Designing a Minibinder Against a DUF3572 Domain-Containing Protein

A glycine sits in the middle of a helix on this DUF3572 domain-containing protein, leaving a shallow patch with no side chain. Around it lie valines, alanines and leucines, bordered by polar and charged residues. All structures and binding effects described here come from computation rather than measurement.

The target sequence is: MRQDEAEVIGVQALGWIAAKDDLLDVFMGSSGVGLDMMRENAQDPEFLASVLDFLCLDDAWVTEFCESHDLPTDRPMRARQALPGGQQVHWT

The starting binder, a 77-residue minibinder, is: QDPDEIIDFFFALARILIEILARRFDDDDSEEIEELMREVIRWHLRRRRGRGDRRWLWRDAYRFFEKLARRAAERQD

Folding the sequences together gives this model.
Amino acid sequence: MRQDEAEVIGVQALGWIAAKDDLLDVFMGSSGVGLDMMRENAQDPEFLASVLDFLCLDDAWVTEFCESHDLPTDRPMRARQALPGGQQVHWT
Amino acid sequence: QDPDEIIDFFFALARILIEILARRFDDDDSEEIEELMREVIRWHLRRRRGRGDRRWLWRDAYRFFEKLARRAAERQD
Repeated sequence: MRQDEAEVIGVQALGWIAAKDDLLDVFMGSSGVGLDMMRENAQDPEFLASVLDFLCLDDAWVTEFCESHDLPTDRPMRARQALPGGQQVHWT
Repeated sequence: QDPDEIIDFFFALARILIEILARRFDDDDSEEIEELMREVIRWHLRRRRGRGDRRWLWRDAYRFFEKLARRAAERQD
């Protein structure tokens, strides 16, 4: 997967999280950023990587996101691997 | 959440999607990309000027954003 394809997935995930009031609050609380910072950082591949990391914390969130966007359920993880830090993620 | 912040947020996301896709395409695709950008700008101006119920702006913004994201994805053959 190319990085620009992964960035599209990251932006889609950010919009999906923002559309769900409960998830938006959780994301802002865990990341320490508000809507202004999300808007300003949405072009940053490192930020989009953190968005996908958040999405992938819960299999139900990944499933719902992928169904809403007609994506295979492995797509968010593959996009994460194409963004900054994806090659450095190790199992622990 | 301030409704104007929500509108501005989804406007920014839509612009970013179009800019990512514009980097991949040539002159013929440029006209389609420009029309998408004009559509996003028209949507933003209408919502900022108070057209529609502000309580539903959140869902309206996301539905518009999702529409553009699907159109952008169709260009990734």

The binder meets the site with its first and third helices, and its Phe10 and Tyr62 lie against that glycine, target Gly15. Every replacement is made in the binder, and each variant is built on the running best, initially the starting design. Because replacements come in threes, explanations are inferences about a shared outcome.

If Phe10 to Trp, Ala72 to Val and Ala73 to Arg are made, the binder is predicted to bind the target better. Neither alanine had a steady contact. Val72 now meets target Val8, while Arg73 lies along target Val8, Gln12 and Leu71 and hydrogen bonds to Gln12 and the His69 backbone. Trp10 extends from target Gly15 to Ala18. The larger side chains probably cover unused surface, and all three are carried forward.

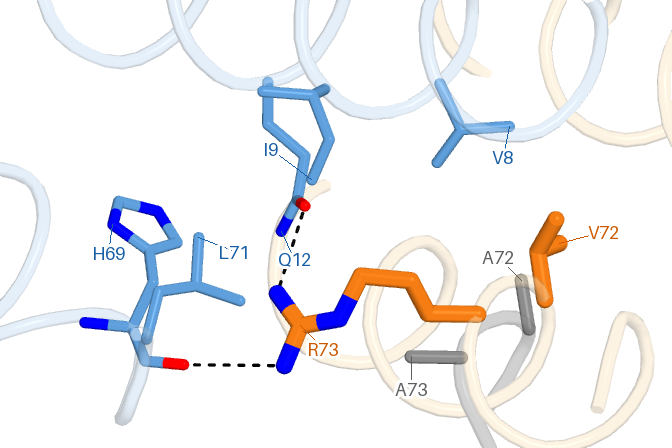
Ala73 to Arg and Ala72 to Val near target Val8, Gln12, His69 and Leu71, with old side chains gray, new ones orange and target residues blue. Only one of the repeated predictions is pictured each time, with dashes for its possible hydrogen bonds; a bond that most other predictions lack is treated as absent in the text.

With Asp8 to Glu, Trp58 to Thr and Glu66 to Asn in place, the binder outperforms the running best in the prediction. Thr58 gives up the tryptophan's contacts with target Ala18 and Leu35 and rests on Ala19, which binder Trp10 now also reaches. Asn66 keeps a hydrogen bond to target His69 but loses one to Gln12, and Glu8 remains peripheral. The contacts do not readily explain the gain, but this becomes the running best.

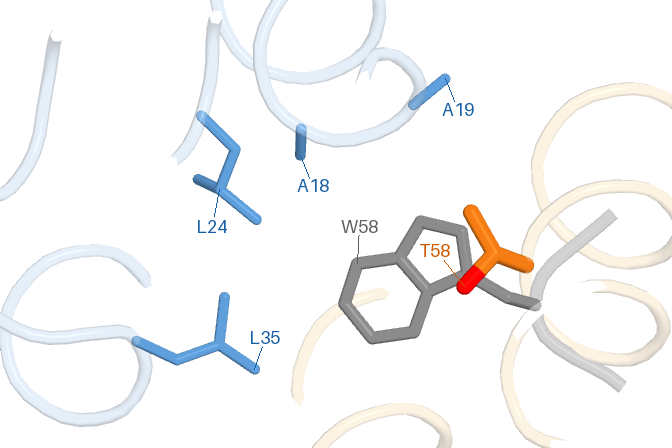
Trp58 to Thr beside target Ala18, Ala19 and Leu35.

It is the variant with Gln1 to Met, Glu5 to Trp and Ala69 to Asn that is assessed next, and its predicted binding is far weaker than that of the running best. Trp5 removes a like-charge pairing with target Asp36 and reaches Leu24, Leu35 and Met38, while Met1 only grazes the target. However, binder Phe9 loses target Leu35, and binder Arg73 loses its hydrogen bond to target Gln12, which Asn69 adjoins. The newcomers may disturb established contacts.

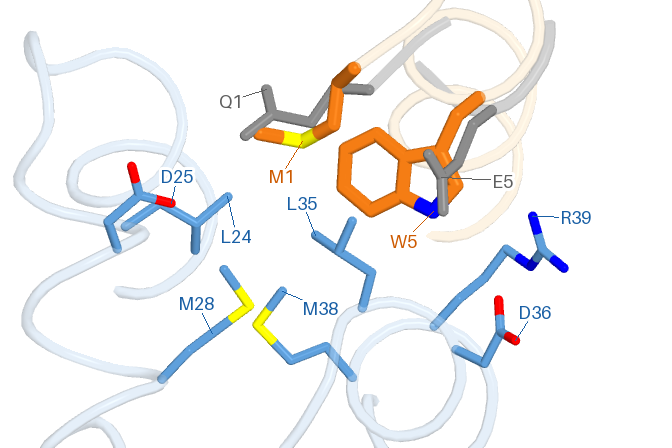
Glu5 to Trp and Gln1 to Met near target Leu24, Leu35, Asp36 and Met38.

If Gln1 to Leu, Glu5 to Leu and Arg73 to Asn are made, predicted binding is far worse. Leu5 meets target Leu35 and Asp36, but Leu1 makes little contact. Asn73 still hydrogen bonds to target Gln12, yet seems too short for Val8, Leu71 and the His69 backbone.

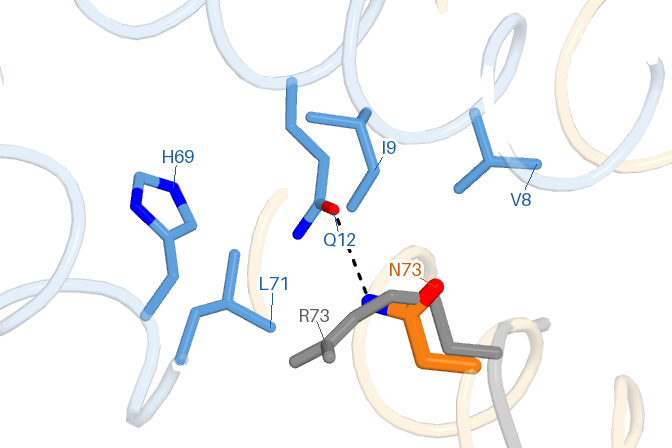
Arg73 to Asn near target Val8, Gln12, His69 and Leu71.

With Gln1 to Asn, Leu17 to Val and Ala69 to Glu in place, the modelled binder falls far below the running best. Asn1 stays on target Leu35, and Glu69 adds a hydrogen bond to target Gln12. Binder positions 17, 72 and 73 all lose target Val8, suggesting that a new polar bond poorly repays uncovering this nonpolar residue.

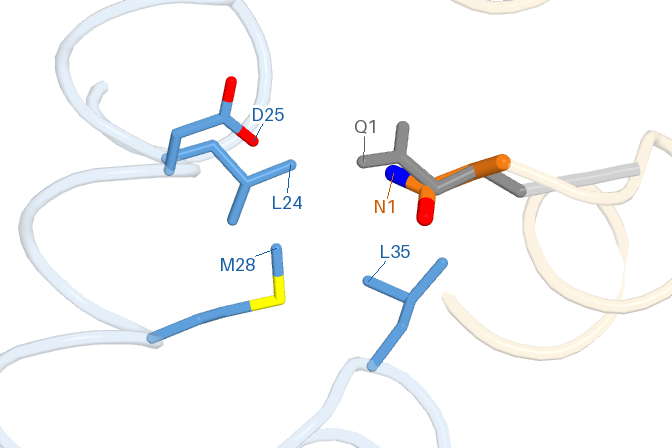
Gln1 to Asn near target Leu24, Met28 and Leu35.

For the variant with Ile6 to Phe, Ala12 to Gly and Arg73 to Ser, computed binding is far weaker. Phe6 gains target Leu24 and Leu35, but Gly12 nearly loses target Arg39, and Ser73 keeps none of the arginine's hydrogen bonds. Glycine may also destabilize the first helix.

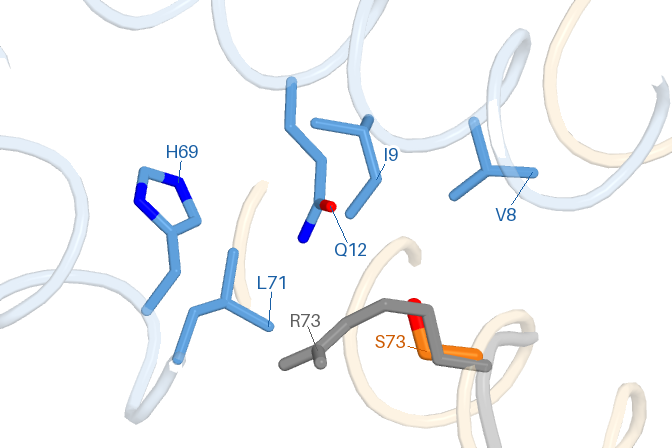
Arg73 to Ser near target Val8, Gln12, His69 and Leu71.

If Ile16 to Leu, Leu57 to Val and Tyr62 to Glu are made, the binder is expected to bind better. Leu16 keeps target Ala42 and Gln43 and adds Val11, plausibly because leucine branches farther from the backbone. Position 57 stays off the interface. Glu62 retains only target Ala19, giving up Gly15, Trp16 and His69, while binder Arg54 gains a salt bridge to target Asp21. These replacements join the running best.

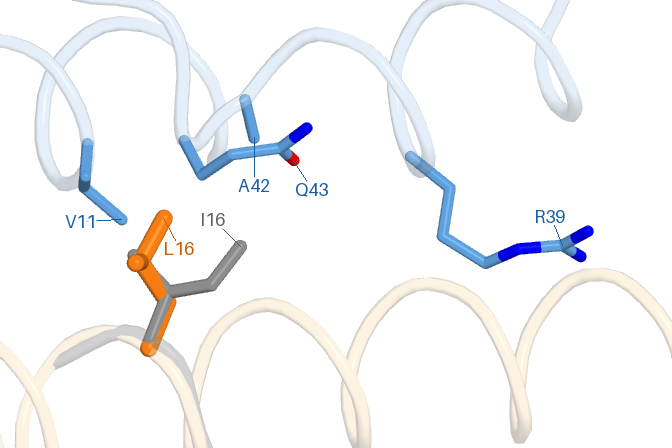
Ile16 to Leu among target Val11, Ala42 and Gln43.

With Ala12 to Ser, Leu17 to Met and Ile20 to Arg in place, the binder is predicted to underperform the running best by a wide margin. Ser12 keeps target Arg39. Arg20 forms a salt bridge with target Glu7 but leaves Asp4, and Met17 loses target Val8. The charge pair apparently cannot offset the poorer fit.

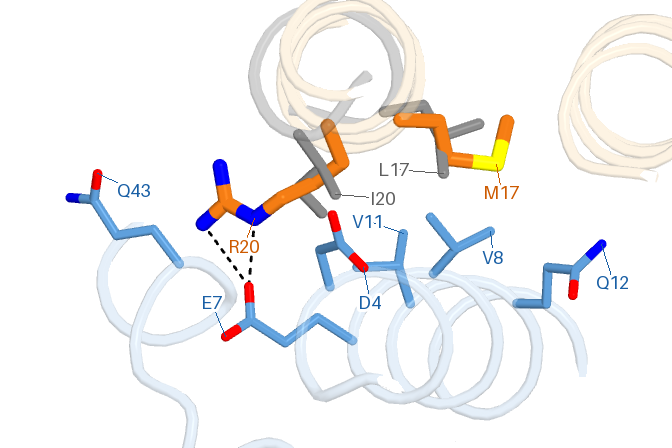
Ile20 to Arg and Leu17 to Met near target Asp4, Glu7, Val8 and Val11.

The variant with Gln1 to Pro, Glu19 to Lys and Ile20 to Arg has far weaker predicted binding. Contacts at positions 1 and 19 are unchanged. Arg20 bonds to target Glu7 and the Gln43 backbone, but binder Arg23 and Arg24 lose their salt bridges to target Glu7 and Asp4. The added arginine may simply compete with its neighbors.

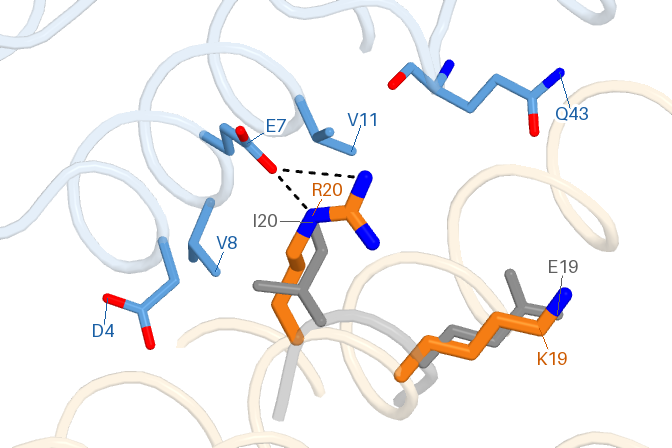
Ile20 to Arg and Glu19 to Lys near target Asp4, Glu7 and Gln43.

If Ala12 to Asp, Leu16 to Val and Asn66 to Gly are made, the binder is expected to bind worse. Asp12 gains a salt bridge to target Arg39, but the shorter Val16 loses target Val11, and Gly66 gives up the hydrogen bond to target His69. The losses seem to outweigh the gain.

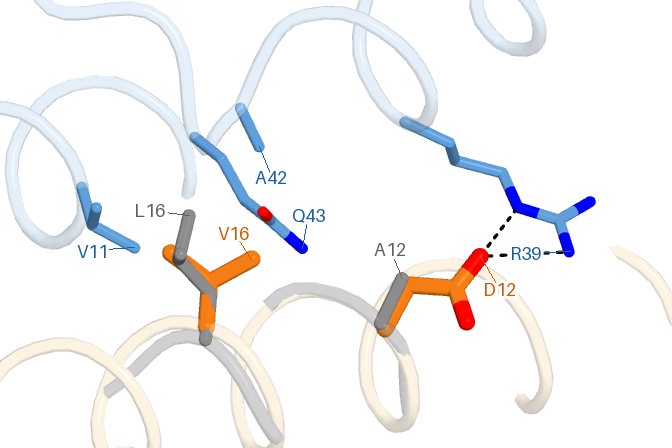
Leu16 to Val and Ala12 to Asp near target Val11, Arg39 and Ala42.

With Gln1 to Leu, Leu17 to His and Ile20 to Met in place, the binder falls far short of the running best in the prediction. Leu1 adds target Met28, and Met20 trades target Asp4 for Val11. His17 only brushes target Val8 and loses Val11, as does binder Phe65. A polar ring probably suits these valines poorly.

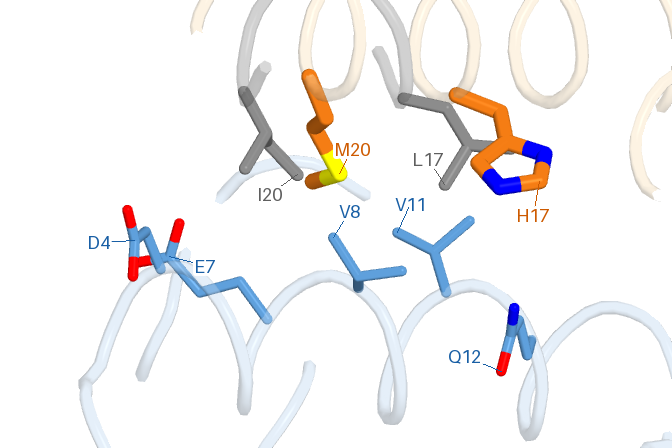
Ile20 to Met and Leu17 to His near target Asp4, Val8 and Val11.

For the variant with Gln1 to Met, Arg24 to Leu and Arg73 to Asn, modelled binding is far weaker. Met1 stays on target Leu35. Leu24 escapes the like charge of target Arg2 but forfeits the salt bridge to Asp4, which binder Arg23 takes up. Asn73 keeps both hydrogen bonds yet loses target Val8 and Leu71, hinting that arginine's long aliphatic stem matters.

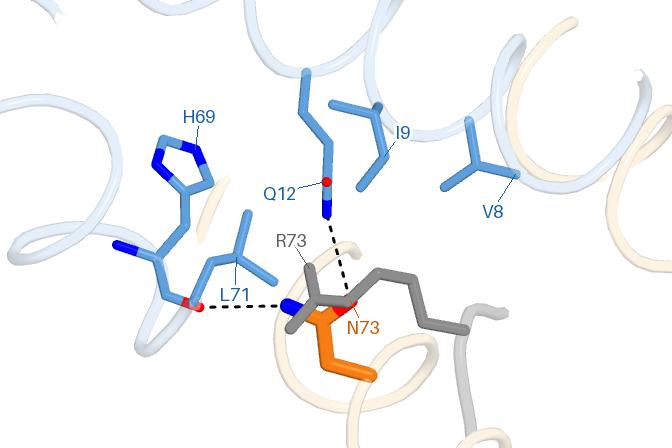
Arg73 to Asn beside target Val8, Gln12, His69 and Leu71.

If Ile20 to Ala, Arg24 to Val and Gln76 to Met are made, the binder is predicted to bind about equally well. Ala20 retains little contact, and binder Arg23 takes over the salt bridge to target Asp4 from position 24. Met76 trades a backbone hydrogen bond for contact with target Asp4, Glu5 and Val8, perhaps compensating. The running best stays unchanged.

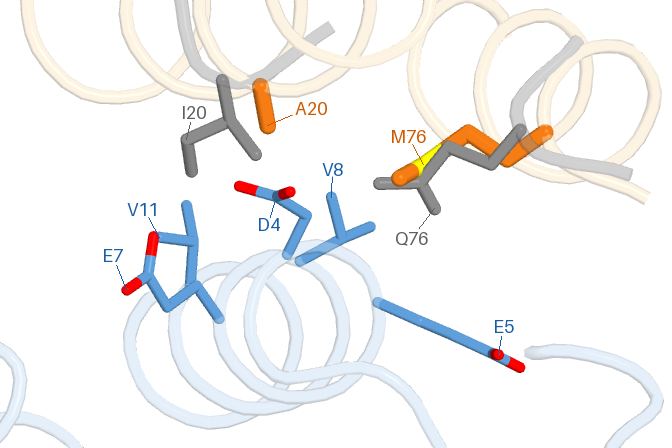
Gln76 to Met and Ile20 to Ala near target Asp4, Glu5 and Val8.

With Phe9 to Leu, Leu17 to Glu and Arg70 to Leu in place, the modelled binder greatly underperforms the running best. Leu9 keeps target Met38 and Arg39 but loses Leu14, Ala18 and Leu35, probably leaving a nonpolar hollow underfilled. Glu17 trades target Val8 for a hydrogen bond to Gln12, and Leu70 cannot form the salt bridge to target Asp70.

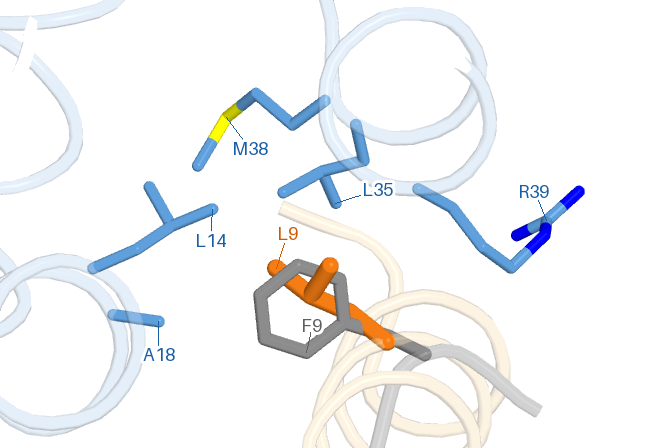
Phe9 to Leu among target Leu14, Ala18, Leu35, Met38 and Arg39.

The variant with Leu13 to Met, Ile20 to Arg and Arg23 to Leu has weaker predicted binding. Met13 preserves contact with target Val11 and Leu14. Arg20 takes over target Glu7 from position 23, while binder Arg24 loses its bridge to target Asp4. Even without Arg23 as a competitor, Arg20 brings no evident benefit.

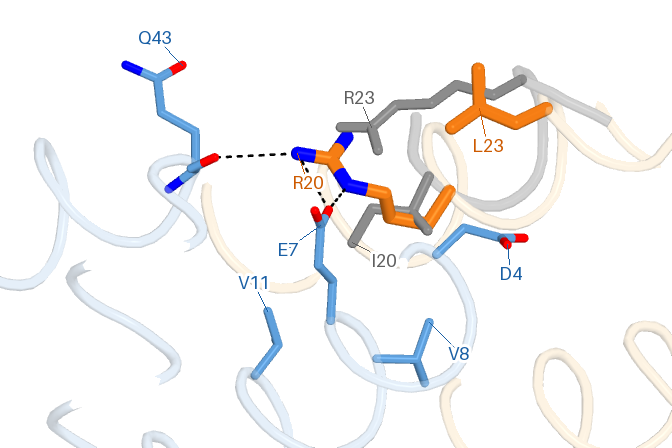
Ile20 to Arg and Arg23 to Leu near target Asp4, Glu7 and Gln43.

If Ile6 to Leu, Leu13 to Val and Val72 to Ile are made, predicted binding is far worse. Leu6 gains target Leu35, but Val13 scarcely reaches target Val11 and Leu14. Ile72 only skims target Val8, which binder Arg73 also loses. These conservative replacements appear to loosen the interface's center.

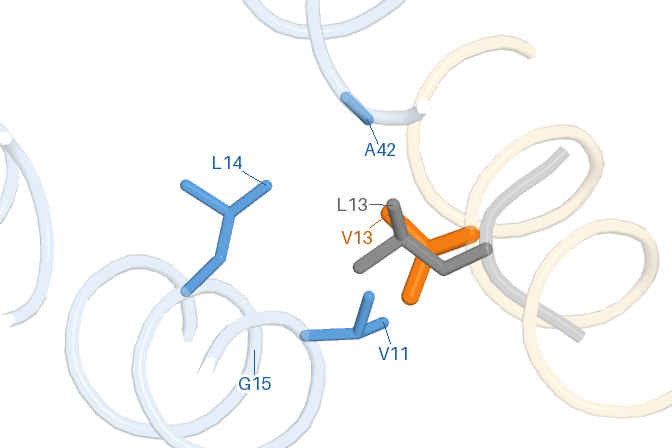
Leu13 to Val near target Val11 and Leu14.

The best design overall is the one completed by Ile16 to Leu, Leu57 to Val and Tyr62 to Glu. It is predicted to bind far better than the starting design, with a confidently modelled interface.

Its sequence is: QDPDEIIEFWFALARLLIEILARRFDDDDSEEIEELMREVIRWHLRRRRGRGDRRWVTRDAERFFNKLARRVRERQD

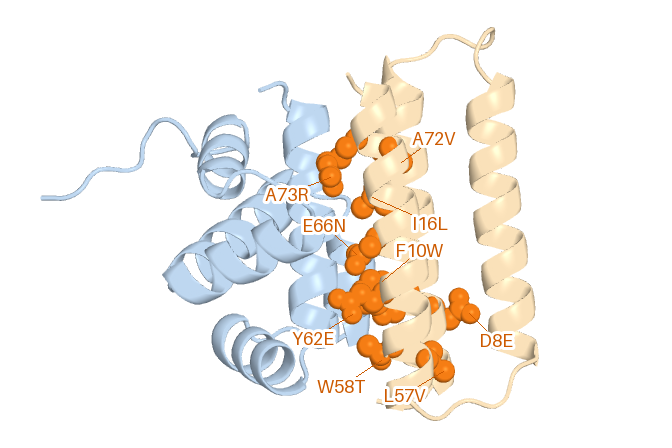
The final complex, with the target pale blue, the binder pale orange and side chains that differ from the start as orange spheres.

The predictions favor a closely fitted nonpolar center, although no replacement is tested alone. On the binder's first helix, this means aromatic Phe9 among target Leu14, Ala18, Leu35 and Met38, Trp10 over target Gly15, and leucines at 13, 16 and 17 around target Val11. On the third helix, it means Phe65 against target Val11, a small Ala69 beside target Gln12, Val72 on target Val8, and the long Arg73 combining nonpolar contact with hydrogen bonds. At the rim, binder arginines 23, 24, 54 and 70 face acidic target residues, while positions 58 and 62 need no aromatic ring.

The predictions disfavor shortening Phe9, the central leucines or Arg73, placing polar groups at 17, and putting arginine at 20. Variants replacing Gln1 or Glu5 also fare poorly, though accompanying changes may be responsible. Above all, the predictions favor keeping target Val8 and Val11 covered over gaining an extra salt bridge or hydrogen bond.